Interviewer: What is the starting design, and how does it sit on its target?

The target is flagellar basal body P-ring protein FlgI from Reinekea, possibly just one domain of it: MKTIFLILLISLSMAAHAEPLGNLASVEDGLDSTNLDNVSDDYIRLTLNVASYQTASAIKNAVESWLGPDMVIVESASLLKIQAPRDSTARVEFLSALLNLDIQ

The starting design is a 78-residue minibinder: MEKEEIKKIFEEVFSGFPDIPPGDYELMLEKAQEMFEEILEEEEESEESLEELLERFRFKLWFLFEEYEEEIKEKKNQ

A model of the two together, with the target as the first chain:
Amino acid sequence: MKTIFLILLISLSMAAHAEPLGNLASVEDGLDSTNLDNVSDDYIRLTLNVASYQTASAIKNAVESWLGPDMVIVESASLLKIQAPRDSTARVEFLSALLNLDIQ
Amino acid sequence: MEKEEIKKIFEEVFSGFPDIPPGDYELMLEKAQEMFEEILEEEEESEESLEELLERFRFKLWFLFEEYEEEIKEKKNQ
């Protein structure tokens, strides 16, 4: 009976497996004062902690399910660009919400 | 029901776009209300909290206003 119980536990964990975006990727944007002084870039850039087109696709699907189509450009297996508000205050709030977004 | 809160969010976002003509206030408000109704229809099958739903609405509204502002500027330059 222990083996059956362990299989059930693994199955439940797999079914409930969701991670916040901040666990999967790092933000490259917003810490460079030069970029802040000349903010004409509509995008926030994310680098995946582990390069994976499957993970990049999952992030794209989650963000676009949240906010609508054409929000995410997958540039490589490790680099995504996500549309963000141009206003600096709204952009910071958006980053906080984005990093907490649950990914499959 | 949450019409007062939606209008408050709308006003906060609208104030961040001074280049949008005041005469377009009612048009933009109508678009915002339609957007929120669409979000509510999706929520019937979702377990989103009200806070999460309003946060999603606020960001979608920011993008709507940014897109509209660009359209106005392009027409002015033609």

Designer: It binds through its third helix. Binder F59 lies against target W66, E93, F94 and A97, and F63 against target M71, Q83, A84, P85 and F94. Around them, binder R56, R58, K60, W62, E66 and E70 reach neighboring helices and loops. All structures and binding effects here are computed, not measured.

Interviewer: What does the swap F59L do?

Designer: Predicted affinity falls. Leucine still meets target W66, E93 and F94 but no longer reaches A97. The smaller side chain probably covers this helical surface less fully.

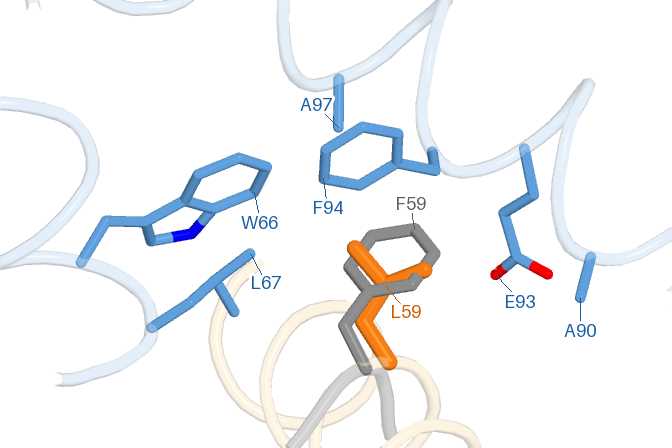
F59L near target W66, F94 and A97, with the old side chain gray, the new one orange and target residues blue. The close-ups each come from a single predicted structure, whose polar contacts are dashed; the text counts only contacts that most of the models share.

Interviewer: How about E55F, W62N and F63V together?

Designer: This design ranks far lower and has no reliable placement on the target. Binder E55 only grazes target A97 in the starting design, whereas W62 covers D87 and A90 and F63 sits centrally. Shrinking both aromatics may be the cause, but the three swaps cannot be separated.

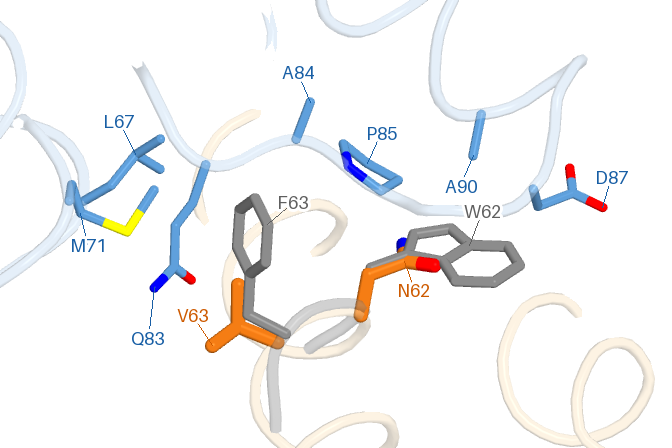
F63V and W62N, laid onto the earlier design's pose, near target M71, P85, D87 and A90.

Interviewer: And K60S?

Designer: The modelled interaction gets weaker. Lysine rests against target L67, which serine hardly reaches. The hydrocarbon stretch of lysine likely provides useful cover for that leucine.

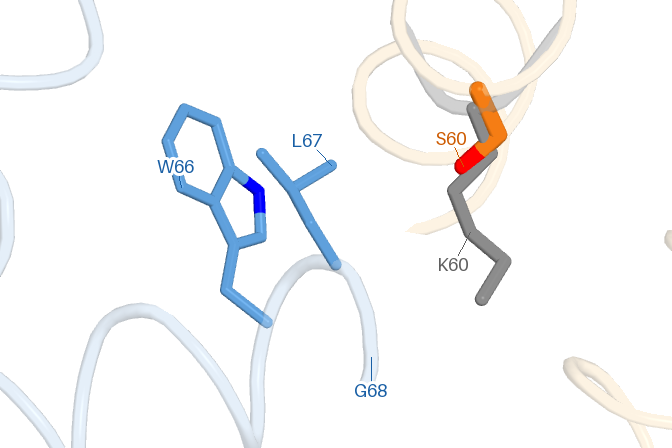
K60S beside target W66, L67 and G68.

Interviewer: What happens with W62F, F63S and E66S?

Designer: The design is far less likely to bind, by the model, and its position becomes uncertain. Besides changing both aromatics, it replaces binder E66, which lies along target P85 and R86 and hydrogen-bonds to the R86 backbone. Serines offer little surface, though no single swap can be blamed.

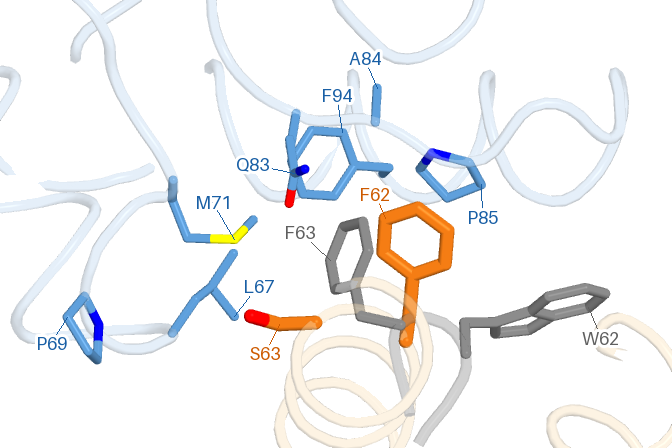
F63S and W62F near target M71, Q83, P85 and F94.

Interviewer: What about G16K, in the binder's first helix?

Designer: Predicted affinity rises, making this the best design so far. Glycine has no lasting target contact, while lysine forms a salt bridge with D87 in a target loop. Binder W62 also gains contact with target P85. The new charge pair plausibly secures this edge of the interface.

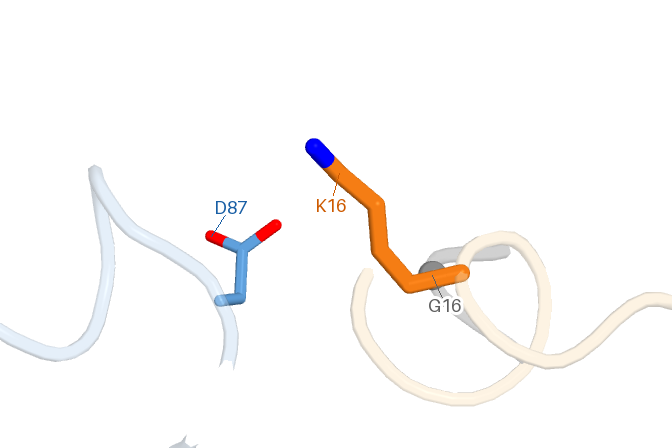
G16K beside target D87.

Interviewer: With K16 in place, how does F59L fare?

Designer: It ranks lower than the best design so far. Leucine keeps target W66 and F94 but loses E93 and A97. The K16 salt bridge and the W62 contact with target P85 also disappear, suggesting that binder position 59 helps seat the whole binder.

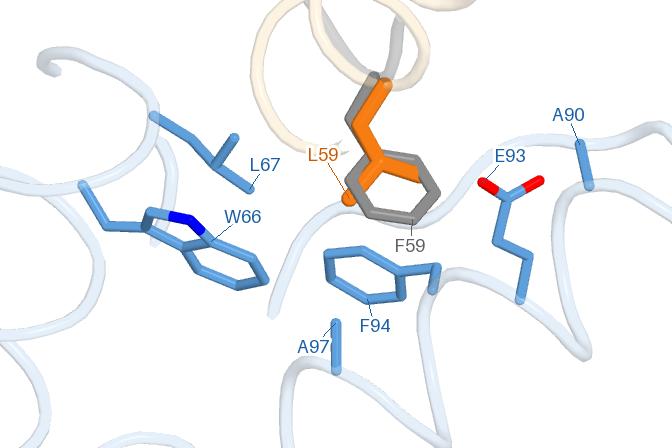
F59L near target W66, E93, F94 and A97.

Interviewer: And F59L combined with F63L and E66T?

Designer: Predicted affinity falls sharply, with no dependable binding arrangement. Both central rings are gone, along with the glutamate that holds the target R86 backbone. F59L alone costs less, so the other swaps probably add to the loss.

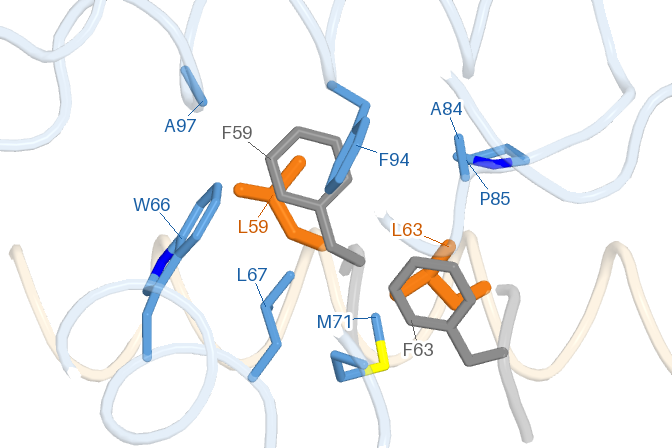
F63L and F59L near target W66, M71, P85 and F94.

Interviewer: What does W62H do?

Designer: The modelled interaction gets stronger, and this becomes the best design so far. Histidine touches the same target residues as tryptophan: P85, D87 and A90. Meanwhile, binder K16 settles against target D87, K60 hydrogen-bonds to the target L67 backbone, and F63 reaches L67 too. A smaller, more polar ring may suit the acidic loop and let its neighbors fit closer.

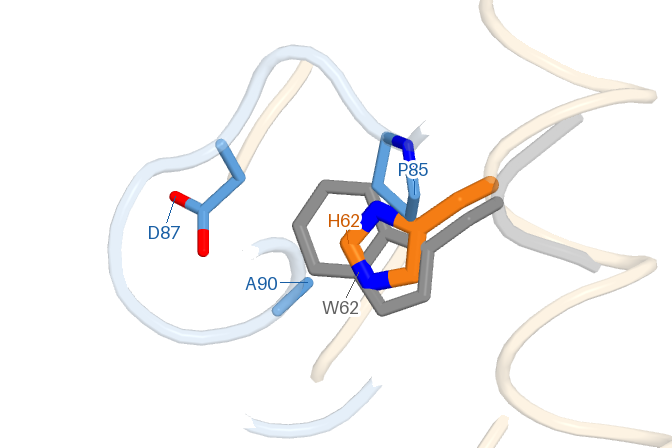
W62H beside target P85, D87 and A90.

Interviewer: How does R58K compare?

Designer: It ranks about the same, so R58 stays. In the best design so far, arginine only brushes target E93. Lysine forms a salt bridge there, but exposed charge pairs often gain little over contact with water.

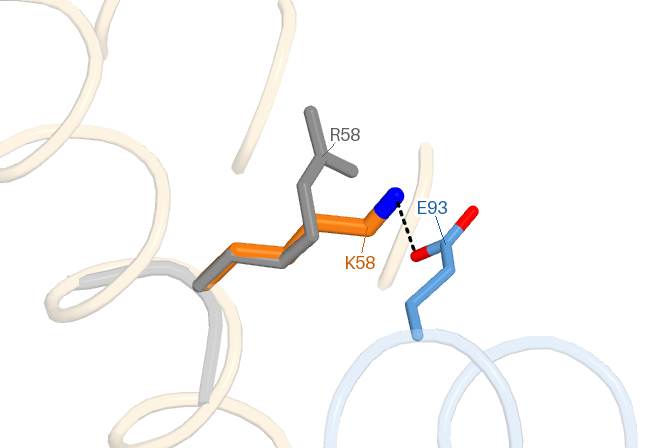
R58K beside target E93.

Interviewer: And K76R?

Designer: Predicted affinity is essentially unchanged, and the swap is not kept. Neither side chain holds a target contact. Binder F63 loses its touch on target L67 without evident cost.

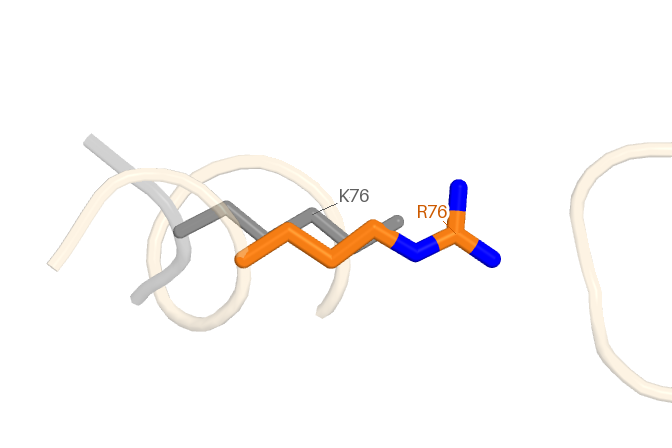
K76R, with no target residue close enough to be drawn.

Interviewer: What comes of F63W?

Designer: The design ranks far lower. Tryptophan retains the contacts with target L67, M71, Q83, A84, P85 and F94, and adds a hydrogen bond to the A84 backbone. Those contacts do not explain the drop, though the larger ring may strain the fit.

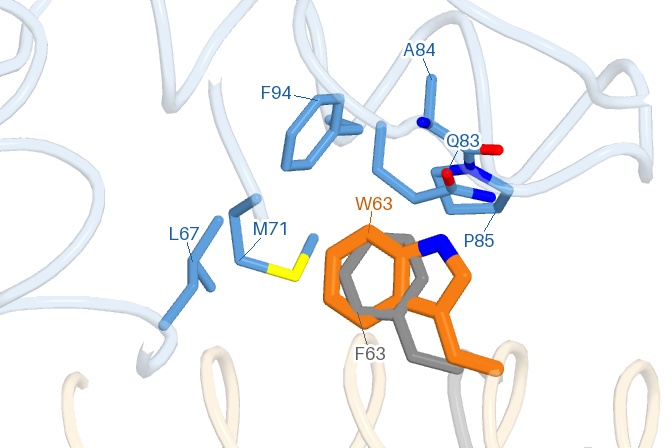
F63W among target L67, M71, Q83, A84, P85 and F94.

Interviewer: What about E70Q?

Designer: The modelled interaction holds about steady, and E70 stays. Glutamine gives up the salt bridge with target R86 and finds no other stable partner, so that bridge appears to contribute little.

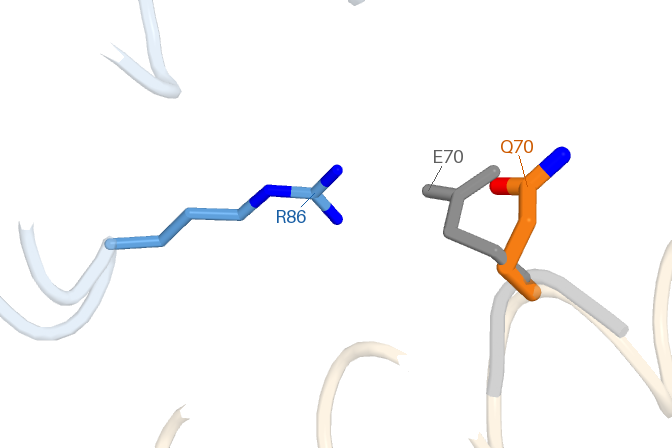
E70Q near target R86.

Interviewer: How does F59W fare?

Designer: Predicted affinity falls. Tryptophan gains target P85 and A90 but, like leucine, loses A97. Binder K60 gains packing against target L67, yet K16 lets go of target D87, and R56 loses its hydrogen bond to the target W66 backbone. The bulkier ring seems to shift the binder's seating.

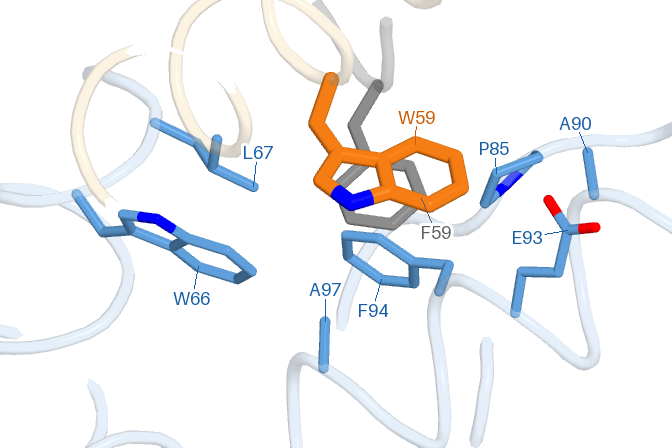
F59W among target W66, P85, A90, F94 and A97.

Interviewer: And E66Y on the binder?

Designer: That design is less likely to bind, by the model. Tyrosine keeps the hydrogen bond to the target R86 backbone, adds one to the A84 backbone and touches P85. However, binder H62 parts from target D87, F63 from L67, and E70 from R86. A neutral, bulky ring may suit this arginine-bearing loop less well than glutamate.

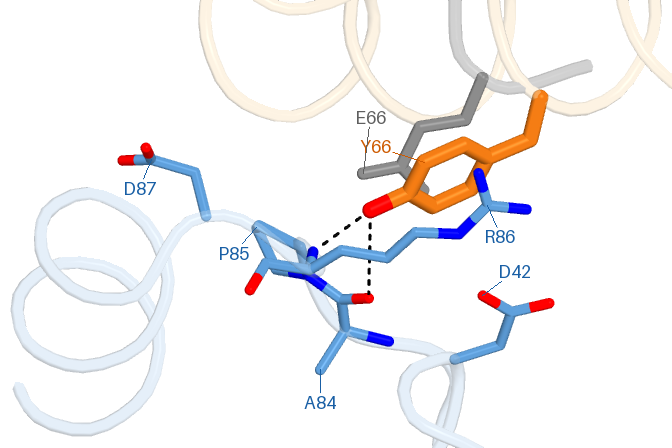
E66Y near target A84, P85 and R86.

Interviewer: What does R56F do?

Designer: The modelled interaction gets much weaker. Arginine lies against target W66 and hydrogen-bonds to its backbone. Phenylalanine touches both W66 and L67 but lacks that bond.

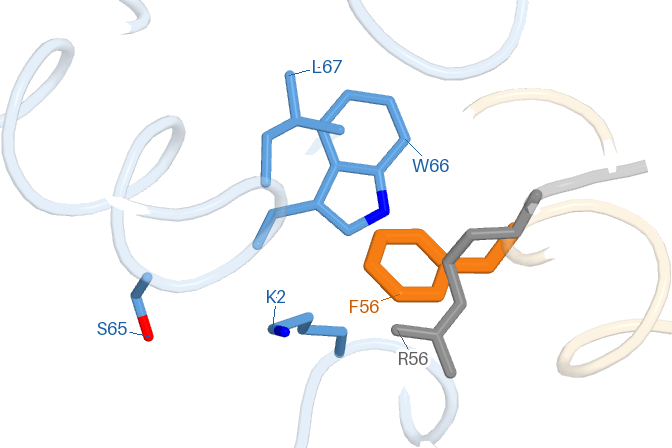
R56F near target S65, W66 and L67.

Interviewer: And R56Y?

Designer: It also ranks far lower. Tyrosine touches target W66 and L67 and keeps the backbone hydrogen bond, while binder F63 loses target L67. A missing bond therefore cannot explain both results. Arginine's flexibility or positive charge, which can favor a tryptophan ring, may be what matters.

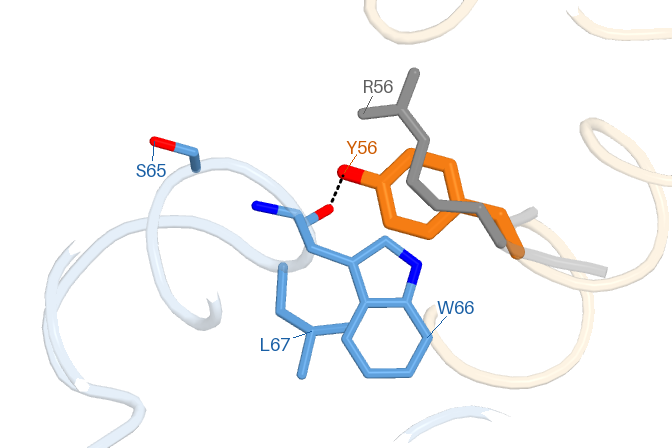
R56Y beside target S65, W66 and L67.

Interviewer: What happens with F63M?

Designer: Predicted affinity drops steeply, and the binder has no trustworthy placement. Methionine is hydrophobic, but it lacks the flat, rigid ring that sits among target M71, P85 and F94. Taken with F63W, this suggests a site that selects for shape.

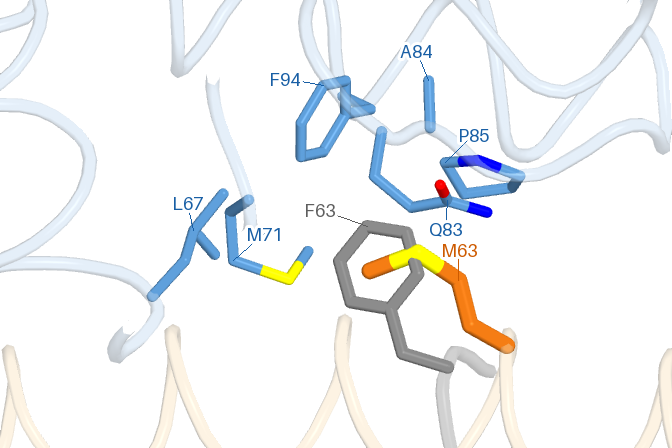
F63M near target M71, Q83, P85 and F94.

Interviewer: How about I6A, E52Q and E70D together?

Designer: The design is more likely to bind, by the model, and becomes the best design so far. Binder positions 6 and 52 have no persistent target contact before or after. D70 keeps the salt bridge with target R86 but sits near the like-charged target D42, and binder F63 loses target L67. These contacts do not account for the gain, and no swap can be credited alone.

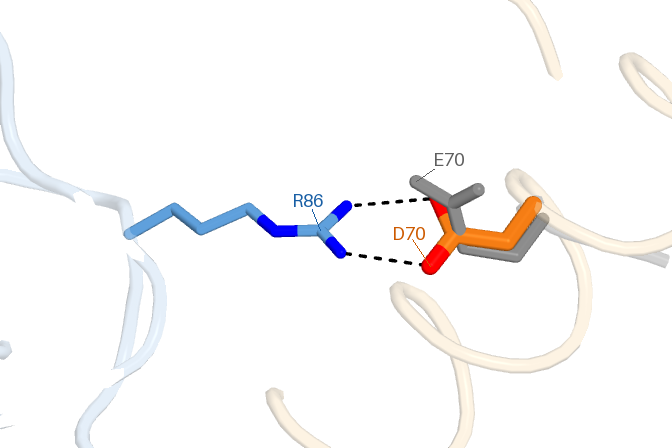
E70D beside target R86.

Interviewer: And E55L?

Designer: It ranks about level and is not kept. Leucine, like glutamate, only skims target A97, so its hydrophobic surface probably finds little to bury.

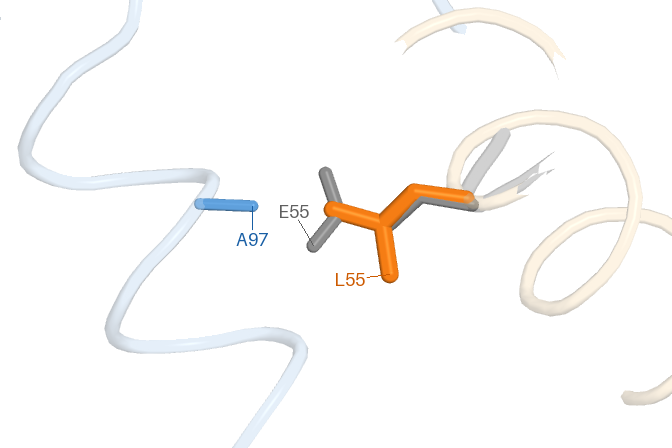
E55L near target A97.

Interviewer: Which design is best overall?

Designer: The one carrying I6A, G16K, E52Q, W62H and E70D. It ranks far higher than the start, and its predicted interface is confident.

Its sequence is: MEKEEAKKIFEEVFSKFPDIPPGDYELMLEKAQEMFEEILEEEEESEESLEQLLERFRFKLHFLFEEYEDEIKEKKNQ

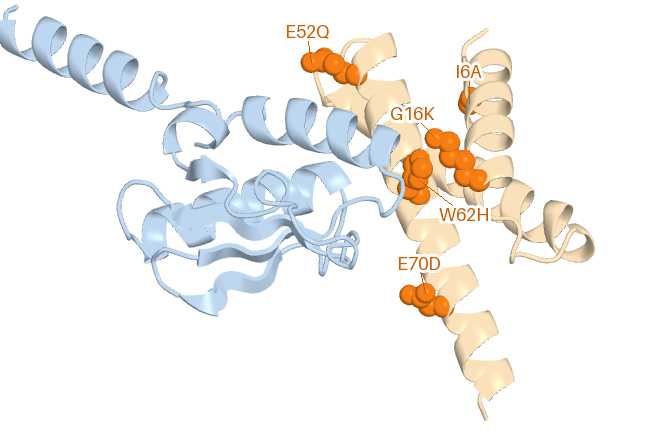
The final complex, with the target pale blue, the binder pale orange and side chains that differ from the start as orange spheres.

Interviewer: What does this target want from a binder?

Designer: The predictions favor two phenylalanines at the center: binder F59 across target W66, E93, F94 and A97, and F63 against target M71, Q83, A84, P85 and F94. Both smaller and larger replacements rank lower. On one flank, they favor binder R56 against target W66 and a long side chain, K60, beside target L67.

Along the target loop from P85 to D87, they favor polar partners: binder K16 pairing with D87, the compact H62 ring over P85, D87 and neighboring A90, and binder E66 engaging both the backbone and charge of R86. The swaps tried alone at binder positions 55, 58, 70 and 76 make little difference.

The predictions argue against aromatics at binder position 56, tyrosine at 66, serine at 60 and resizing either central ring. Extra contacts are no guarantee here, since several larger side chains add them while predicted affinity falls.